# Shaping a minibinder against a Deinococcus cold-shock protein

The target is a cold-shock protein from Deinococcus, or possibly one domain of it. The binding site spans several strands and their neighboring loops, mixing hydrophobic side chains with glycines and charged residues.

Target sequence: MTDPQRVTAHFGEDLGGASLPGSITAMEGRGGVLRVALTPPTDGPQPSTGSECELEMHDGGRFRFVVTELLPESAEYRMKLLGKG

Starting minibinder, 91 residues: SYSKKEVKKILKDYLEEEKELRKEYPNYSKDPEDRAALDAYLFANMPETNITVKSEYMTISVNITKDEVTVKFFDKNGNELSSHTVKKPKQ

The two are predicted to dock like this:
Amino acid sequence: MTDPQRVTAHFGEDLGGASLPGSITAMEGRGGVLRVALTPPTDGPQPSTGSECELEMHDGGRFRFVVTELLPESAEYRMKLLGKG
Amino acid sequence: SYSKKEVKKILKDYLEEEKELRKEYPNYSKDPEDRAALDAYLFANMPETNITVKSEYMTISVNITKDEVTVKFFDKNGNELSSHTVKKPKQ
């Protein structure tokens, strides 16, 4: 069984430092752009366009992203790679 | 998981989009090492294979073994620009 890659998105102070578990559901055809499903925050604001986060991979690898689009019907976000963390 | 055909298409689209991405997204990461590192994670569930995709401007090589994924970028002259290796998840 192959699963989407599980991640944790660590947001900054604008989201109260929230860490949201999720998964990478697709790599978009332009490279460095991902669709990421995130568990909604239980308290506080949800991520919005312009929110920056660090995605932590299964082995602790980290990459910085910025949210470029909200996909609310599936609780997904489109994110653009800014660099390695 | 991604198939070999799907990875080839992703990598080919990546090479074609490089020019357009630089025009539309000036702050988009242009560091091949950062992108290679990310791509290695995305291909970790694939079966063993070797994939090479070329354009006028660069070559991307993906080597997937039982234990790890290595993604390399080369310039048009064959010089290695970046190399990144990640371990596959156990199990």

The binder's second helix lies against target Met27, Met57, Phe63, Phe65 and Leu81, while its first helix reaches the loop carrying target Arg30 and Gly31. Nothing here is measured in the lab: all structures and effects on binding are computed predictions.

Each mutant is made from, and compared with, the parent sequence, meaning the best design so far. Residues belong to the binder unless identified as the target's.

## Mutant 1

The variant with p.Tyr2Ala and p.Tyr14Phe is predicted to bind less strongly than the parent sequence. Beforehand, loop residue Tyr2 grazes target Ala26 and Met27, and Tyr14 in the first helix rests on target Gly31. The mutant cannot be placed reliably on the target, so its contacts offer no explanation.

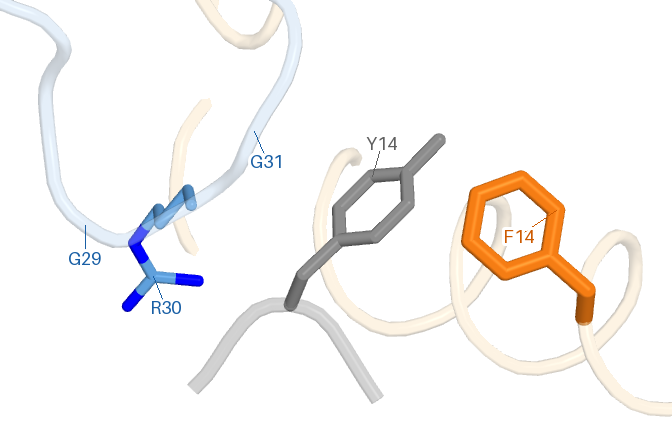
p.Tyr14Phe overlaid on the parent's pose near target Arg30 and Gly31, with the old side chain gray, the new one orange and target residues blue. Here and below, any dashes link polar atoms that lie close in one sampled model; some don't hold up in repeat predictions, and the text doesn't count them.

## Mutant 2

Once p.Arg35Tyr is made, the binder is expected to grip more tightly. Arg35, in the second helix, only brushes target Leu81, whereas tyrosine settles against target Gly31, Gly32 and Leu81. A flat ring plausibly suits the exposed backbone of glycines. Ser29 also gains a backbone-to-backbone hydrogen bond with target Leu81, and Glu17 a salt bridge with target Arg30. This becomes the parent sequence.

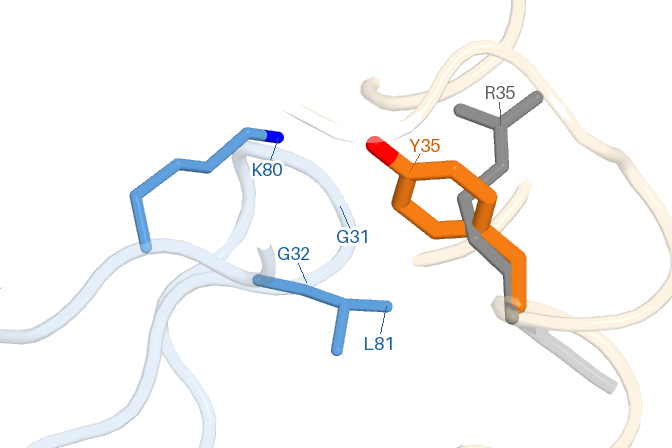
p.Arg35Tyr beside target Gly31, Gly32, Lys80 and Leu81.

## Mutant 3

Think of p.Ala37Thr with p.Asp39Phe as neutral for predicted binding. In the second helix, Thr37 adds a hydrogen bond to target Lys84, and Phe39 leans on target Met27, which aspartate hardly reaches. However, Leu38 leaves target Phe63 and Phe43 leaves target Met27, so gains and losses may cancel. The parent sequence stays.

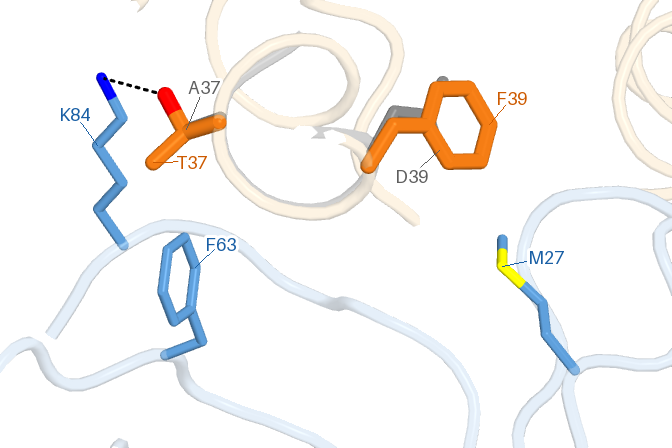
p.Ala37Thr and p.Asp39Phe with target Met27, Phe63 and Lys84.

## Mutant 4

The p.Asp34Pro variant seems, as modelled, to bind less strongly. Proline keeps this second-helix position against target Gly83 and adds target Leu81, but Ser29 loses its backbone hydrogen bond, and Tyr14 and Tyr28 lose packing. Proline's rigid backbone may change how the neighboring segments sit.

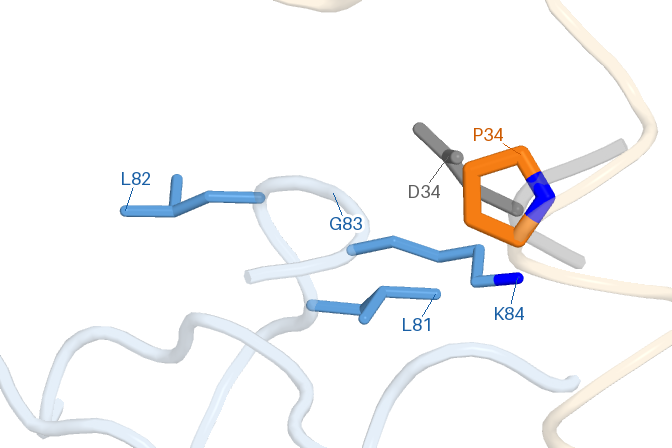
p.Asp34Pro near target Leu81, Gly83 and Lys84.

## Mutant 5

With p.Asn27Tyr in place, the predicted grip is looser. Either side chain at this loop position merely skims target Leu82, so the larger ring buys no packing. The salt bridge from Glu17 to target Arg30 disappears, but the contacts do not clearly explain the decline.

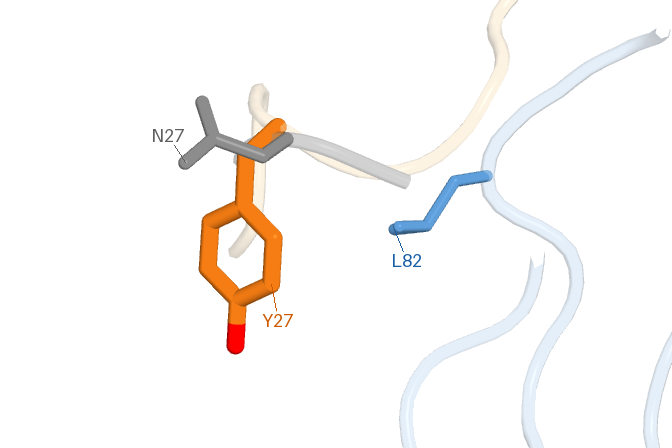
p.Asn27Tyr beside target Leu82.

## Mutant 6

Consider p.Glu17Asn a neutral substitution for computed binding. Glu17, in the first helix, lies against target Arg30 and pairs with its charge, while the shorter, uncharged asparagine makes no lasting contact. That salt bridge appears dispensable, perhaps because water competes for both charges. The substitution is not kept.

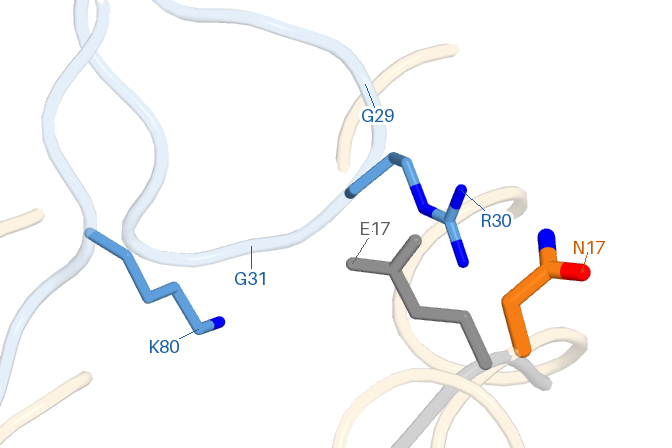
p.Glu17Asn near target Gly29, Arg30 and Gly31.

## Mutant 7

The variant combining p.Tyr28Val, p.Glu33Ala, p.Asp39Phe and p.Tyr41His is predicted to bind far more strongly. Loop residue Val28 keeps contact with target Lys80, which Leu21 now reaches too. In the second helix, Ala33 gives up a salt bridge to target Lys84, and Phe39 covers target Met27. His41 retains tyrosine's hydrogen bond to target Asp59 and its contact with target Phe63.

Shedding two acidic groups near a hydrophobic surface may help, but no single substitution can take the credit. All four enter the parent sequence.

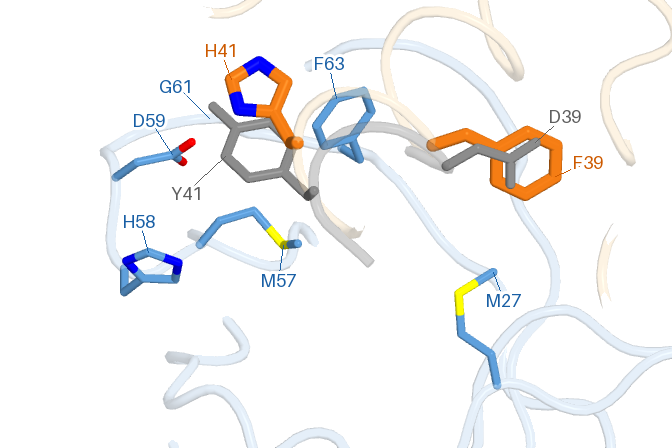
p.Tyr41His and p.Asp39Phe with target Met27, Met57, Asp59 and Phe63.

## Mutant 8

Once p.Ile10Met, p.Ser29Val, p.Ala37Leu and p.Leu42Asn are made, the expected grip is far looser. In the parent, Ile10 meets target Met27, Ser29 bonds to target Leu81, and Ala37 sits against target Phe63 and Lys84. Leu42 nestles among target Met27, Leu34 and Met57, a greasy patch that probably suits polar asparagine poorly. That remains tentative, because the mutant has no trustworthy bound structure.

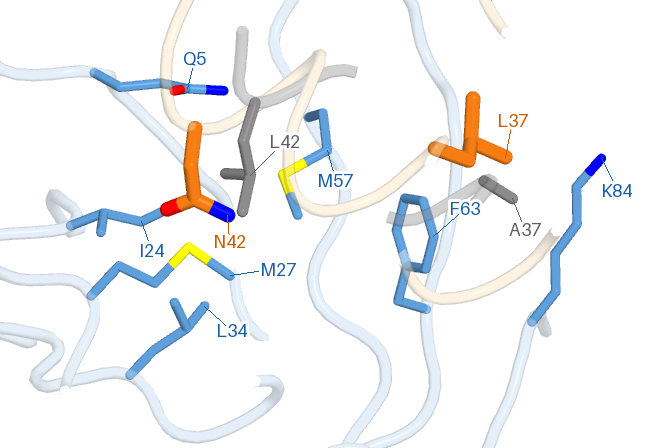
p.Leu42Asn and p.Ala37Leu with target Met27, Leu34, Met57 and Phe63.

## Mutant 9

Think of p.Tyr2Thr with p.Phe39Ile as a large downgrade to predicted binding. Both original rings press on target Met27. Thr2 has no stable contact and Ile39 only grazes that methionine, suggesting that the shorter, branched side chains lack the reach to cover it.

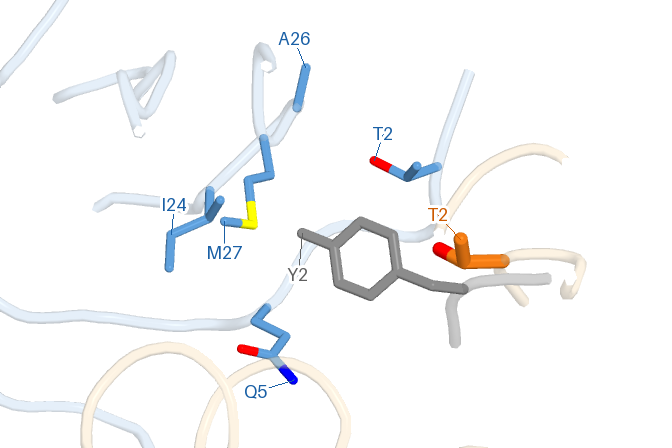
p.Tyr2Thr near target Gln5, Ala26 and Met27.

## Mutant 10

The variant with p.Glu18Leu and p.Val28Asp is computed to bind far less strongly. In the first helix, Leu18 forfeits a salt bridge to target Arg30. Asp28 loses valine's contact with target Lys80 despite its complementary charge. Leu21 and Tyr25 also lose packing and Ser29 its backbone bond, so the loop between the helices may be unseated.

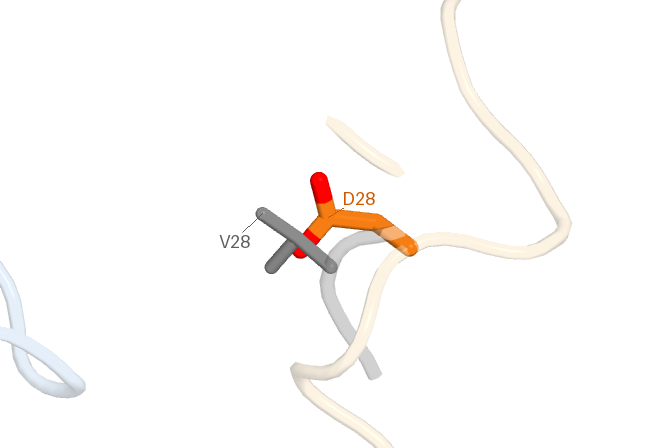
p.Val28Asp with the parent binder overlaid on the new pose and no target residue close enough to draw.

## Mutant 11

After p.Ser1Asn, p.Glu18Ile, p.Tyr35Ile and p.Ala37Gln, the binder is expected to hold on much more loosely. Asn1 gains a backbone hydrogen bond to target Thr2, and Gln37 keeps alanine's partners. But Ile18 drops the salt bridge to target Arg30, and Ile35 scarcely reaches target Leu81, where tyrosine sits snugly. Those losses plausibly outweigh the new bond.

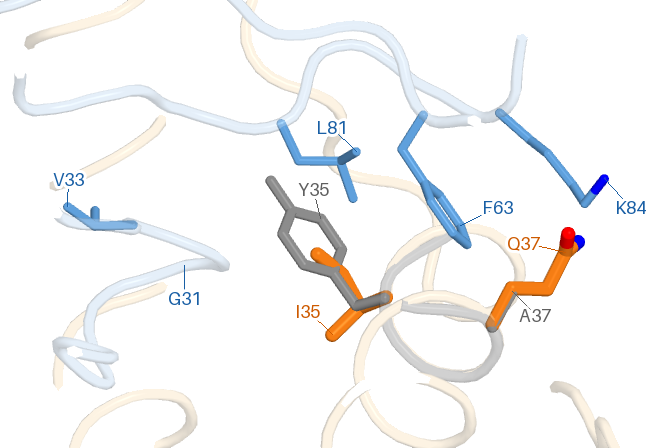
p.Ala37Gln and p.Tyr35Ile with target Gly31, Phe63, Leu81 and Lys84.

## Mutant 12

Together, p.Glu18Leu, p.Tyr35Phe, p.His41Gly and p.Leu42Glu are a major downgrade to modelled binding. Phe35 still meets target Leu81, but Leu18 loses target Arg30 and Gly41 abandons target Asp59 and Phe63. Glu42 keeps only target Met27 of leucine's partners. A charge in that hydrophobic patch and a helix-loosening glycine are both likely liabilities.

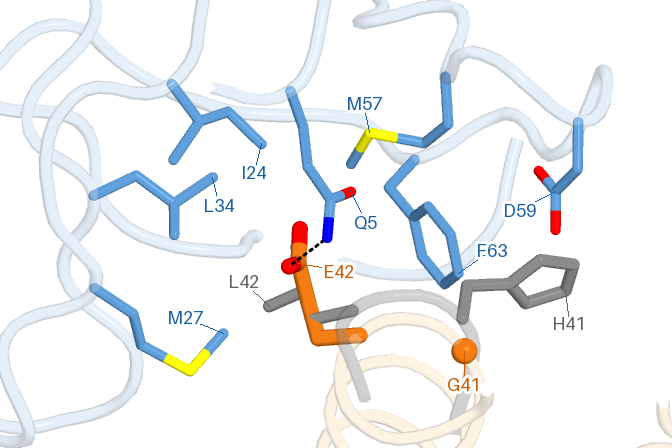
p.Leu42Glu and p.His41Gly with target Met27, Leu34, Met57, Asp59 and Phe63.

## Mutant 13

The p.His41Leu variant is predicted to bind about as strongly as the parent sequence. Leucine trades the hydrogen bond to target Asp59 and contact with target Phe63 for packing against target Met57, while Tyr2 gains a hydrogen bond to the backbone of target Met27. Position 41 apparently accepts either polar or hydrophobic chemistry. His41 stays.

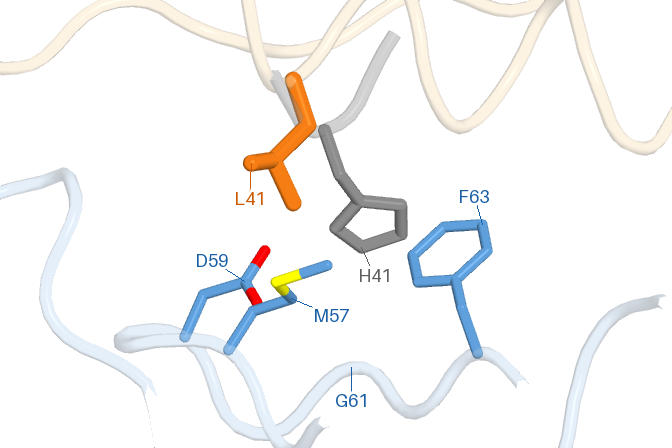
p.His41Leu beside target Met57, Asp59 and Phe63.

## Mutant 14

Once p.Glu16Asp, p.Asp34Leu, p.Leu38Phe and p.Phe39Val are made, the computed grip is far weaker. Leu34 adds target Leu81, and Phe38 extends from leucine's patch to target Met27, Leu34 and Met57. Yet Asp16, in the first helix, loses its bonds to target Arg30, Val39 loses target Met27, and Leu21 and Val28 leave target Lys80. Extra bulk at the center may pry the edges away.

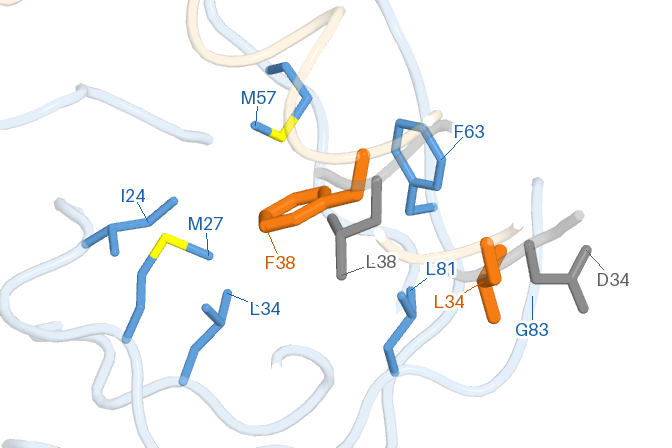
p.Leu38Phe and p.Asp34Leu with target Met27, Met57, Phe63 and Leu81.

## Mutant 15

Think of p.Tyr2Thr with p.Asp34Tyr as a steep downgrade to predicted binding. Tyr34 spreads beyond target Gly83 to target Phe63, Leu81 and Lys84, and hydrogen-bonds to the backbone of target Arg64. Meanwhile, positions 2 and 39 both lose target Met27. Uncovering that methionine may cost more than the new contacts return.

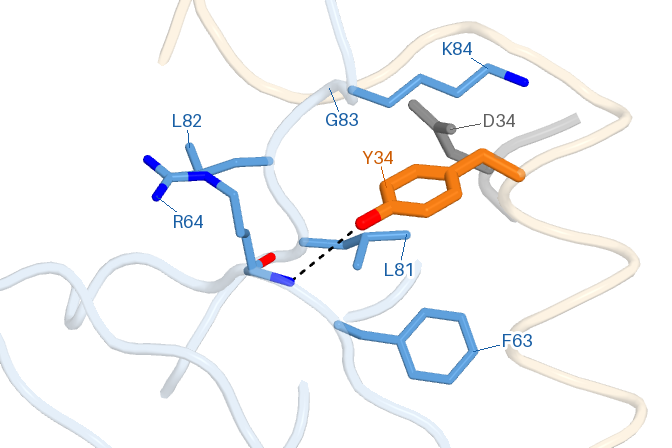
p.Asp34Tyr among target Phe63, Arg64, Leu81, Gly83 and Lys84.

## Mutant 16

The variant with p.Tyr14Phe and p.Glu17Asp seems, as modelled, to bind more strongly. Neither first-helix position has a persistent contact in the current parent. Now Phe14 lies on target Gly31 and Gly32, and Asp17 rests against target Arg30. Slightly smaller side chains may fit this loop more closely, though their contributions cannot be separated. Both join the parent sequence.

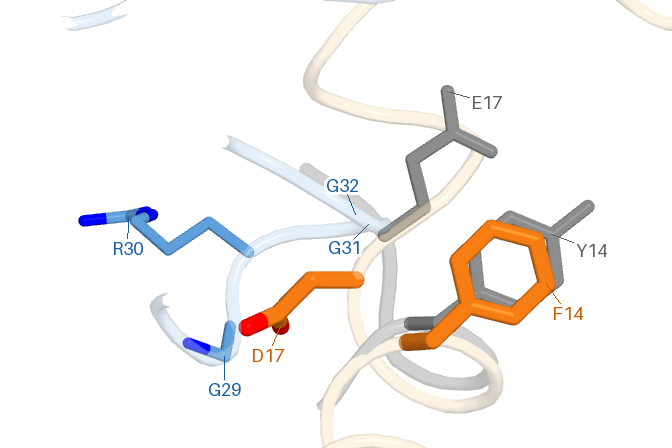
p.Tyr14Phe and p.Glu17Asp with target Arg30, Gly31 and Gly32.

## Mutant 17

With p.Leu21Tyr and p.Ser29Trp, the binder is expected to grip far more loosely. Leu21, in the first helix, bridges target Gly31 and Lys80, but tyrosine keeps only the lysine. Trp29 loses both serine's packing and its backbone bond with target Leu81. This corner probably has little room for large rings.

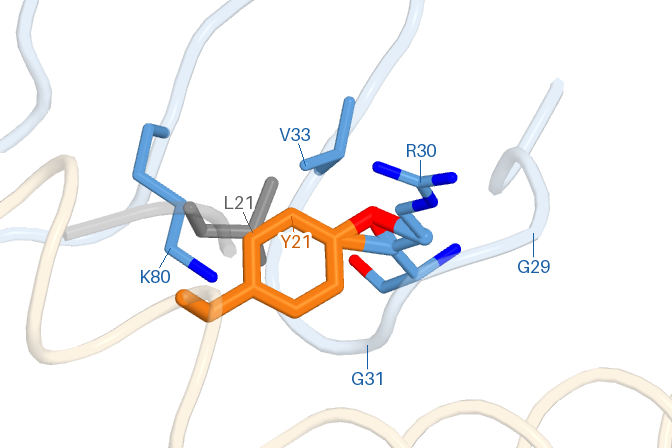
p.Leu21Tyr near target Gly31, Val33 and Lys80.

## Mutant 18

Consider p.Glu6Ile, p.Asp13Met, p.Leu21Phe and p.Asp34Ser a large downgrade to computed binding. In the first helix, position 6 stays out of contact, Met13 adds target Arg30, and Phe21 loses target Lys80. Ser34 slips off target Gly83, and Ser29 again loses its backbone bond. A ring at position 21 is once more a suspect, though not the only one.

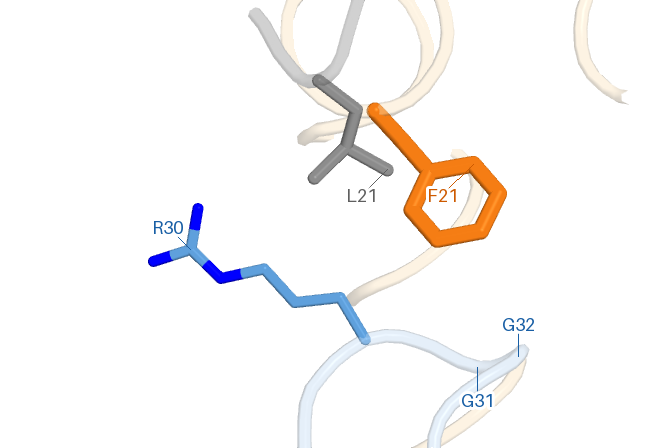
p.Leu21Phe near target Arg30, Gly31 and Gly32, with the parent binder overlaid on the new pose.

## Mutant 19

The variant carrying p.Tyr2Trp, p.Asp13Tyr, p.Phe14Arg and p.Phe39Pro is predicted to bind far less strongly. The binder shifts on the target: Trp2 moves from target Met27 to target Pro4 and Gln5, and Tyr13 only skims target Gly29. Arg14 leaves the glycines for a salt bridge with target Glu69, but lands near the like charge of target Arg78. Pro39 still touches target Met27, though it may distort the second helix.

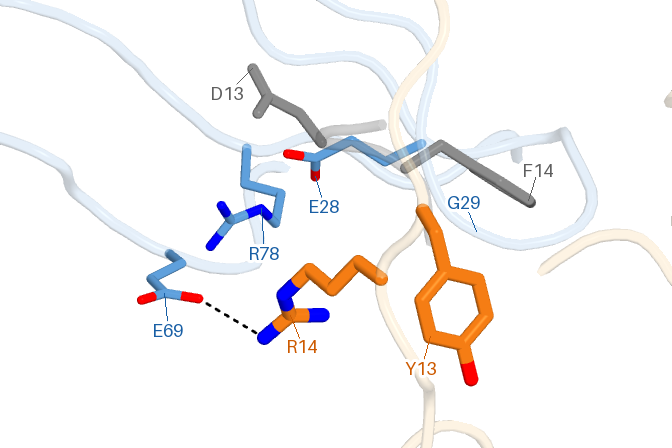
p.Phe14Arg and p.Asp13Tyr near target Glu28, Gly29, Glu69 and Arg78, with the parent binder overlaid on the new pose.

## What this target wants from a binder

The best design is mutant 16, which carries p.Tyr14Phe, p.Glu17Asp, p.Tyr28Val, p.Glu33Ala, p.Arg35Tyr, p.Asp39Phe and p.Tyr41His. It is predicted to bind far better than the starting design, with a confidently modelled interface.

Final sequence: SYSKKEVKKILKDFLEDEKELRKEYPNVSKDPADYAALFAHLFANMPETNITVKSEYMTISVNITKDEVTVKFFDKNGNELSSHTVKKPKQ

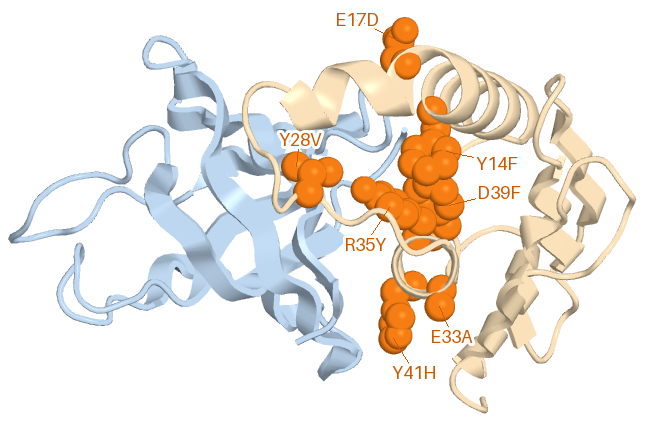
The final complex, with the target pale blue, the binder pale orange and side chains that differ from the start as orange spheres.

The predictions favor a hydrophobic center, with Leu38 on target Phe63, Phe65 and Leu81, and Leu42 among target Met27, Leu34 and Met57. Aromatic rings at positions 2 and 39 join Ile10 around target Met27. Tyr35, the only improvement made by a lone substitution, covers target Leu81, while Phe14 lies on the target's glycine-rich loop.

They also favor modest side chains toward the edge: Leu21 and Val28 against target Lys80, Asp34 against target Gly83, and Ser29 pairing its backbone with target Leu81. Position 41 accepts histidine or leucine, and position 17 needs no salt bridge.

The changes to avoid are those that uncover target Met27 or break the Ser29 backbone bond. Polar residues at position 42, rings at 21 or 29, and hydrophobic replacements for Glu18 also accompany much weaker predicted binding, although each appears only alongside other substitutions. A bigger side chain that adds contacts is a poor trade in these predictions when it comes with the loss of those anchors.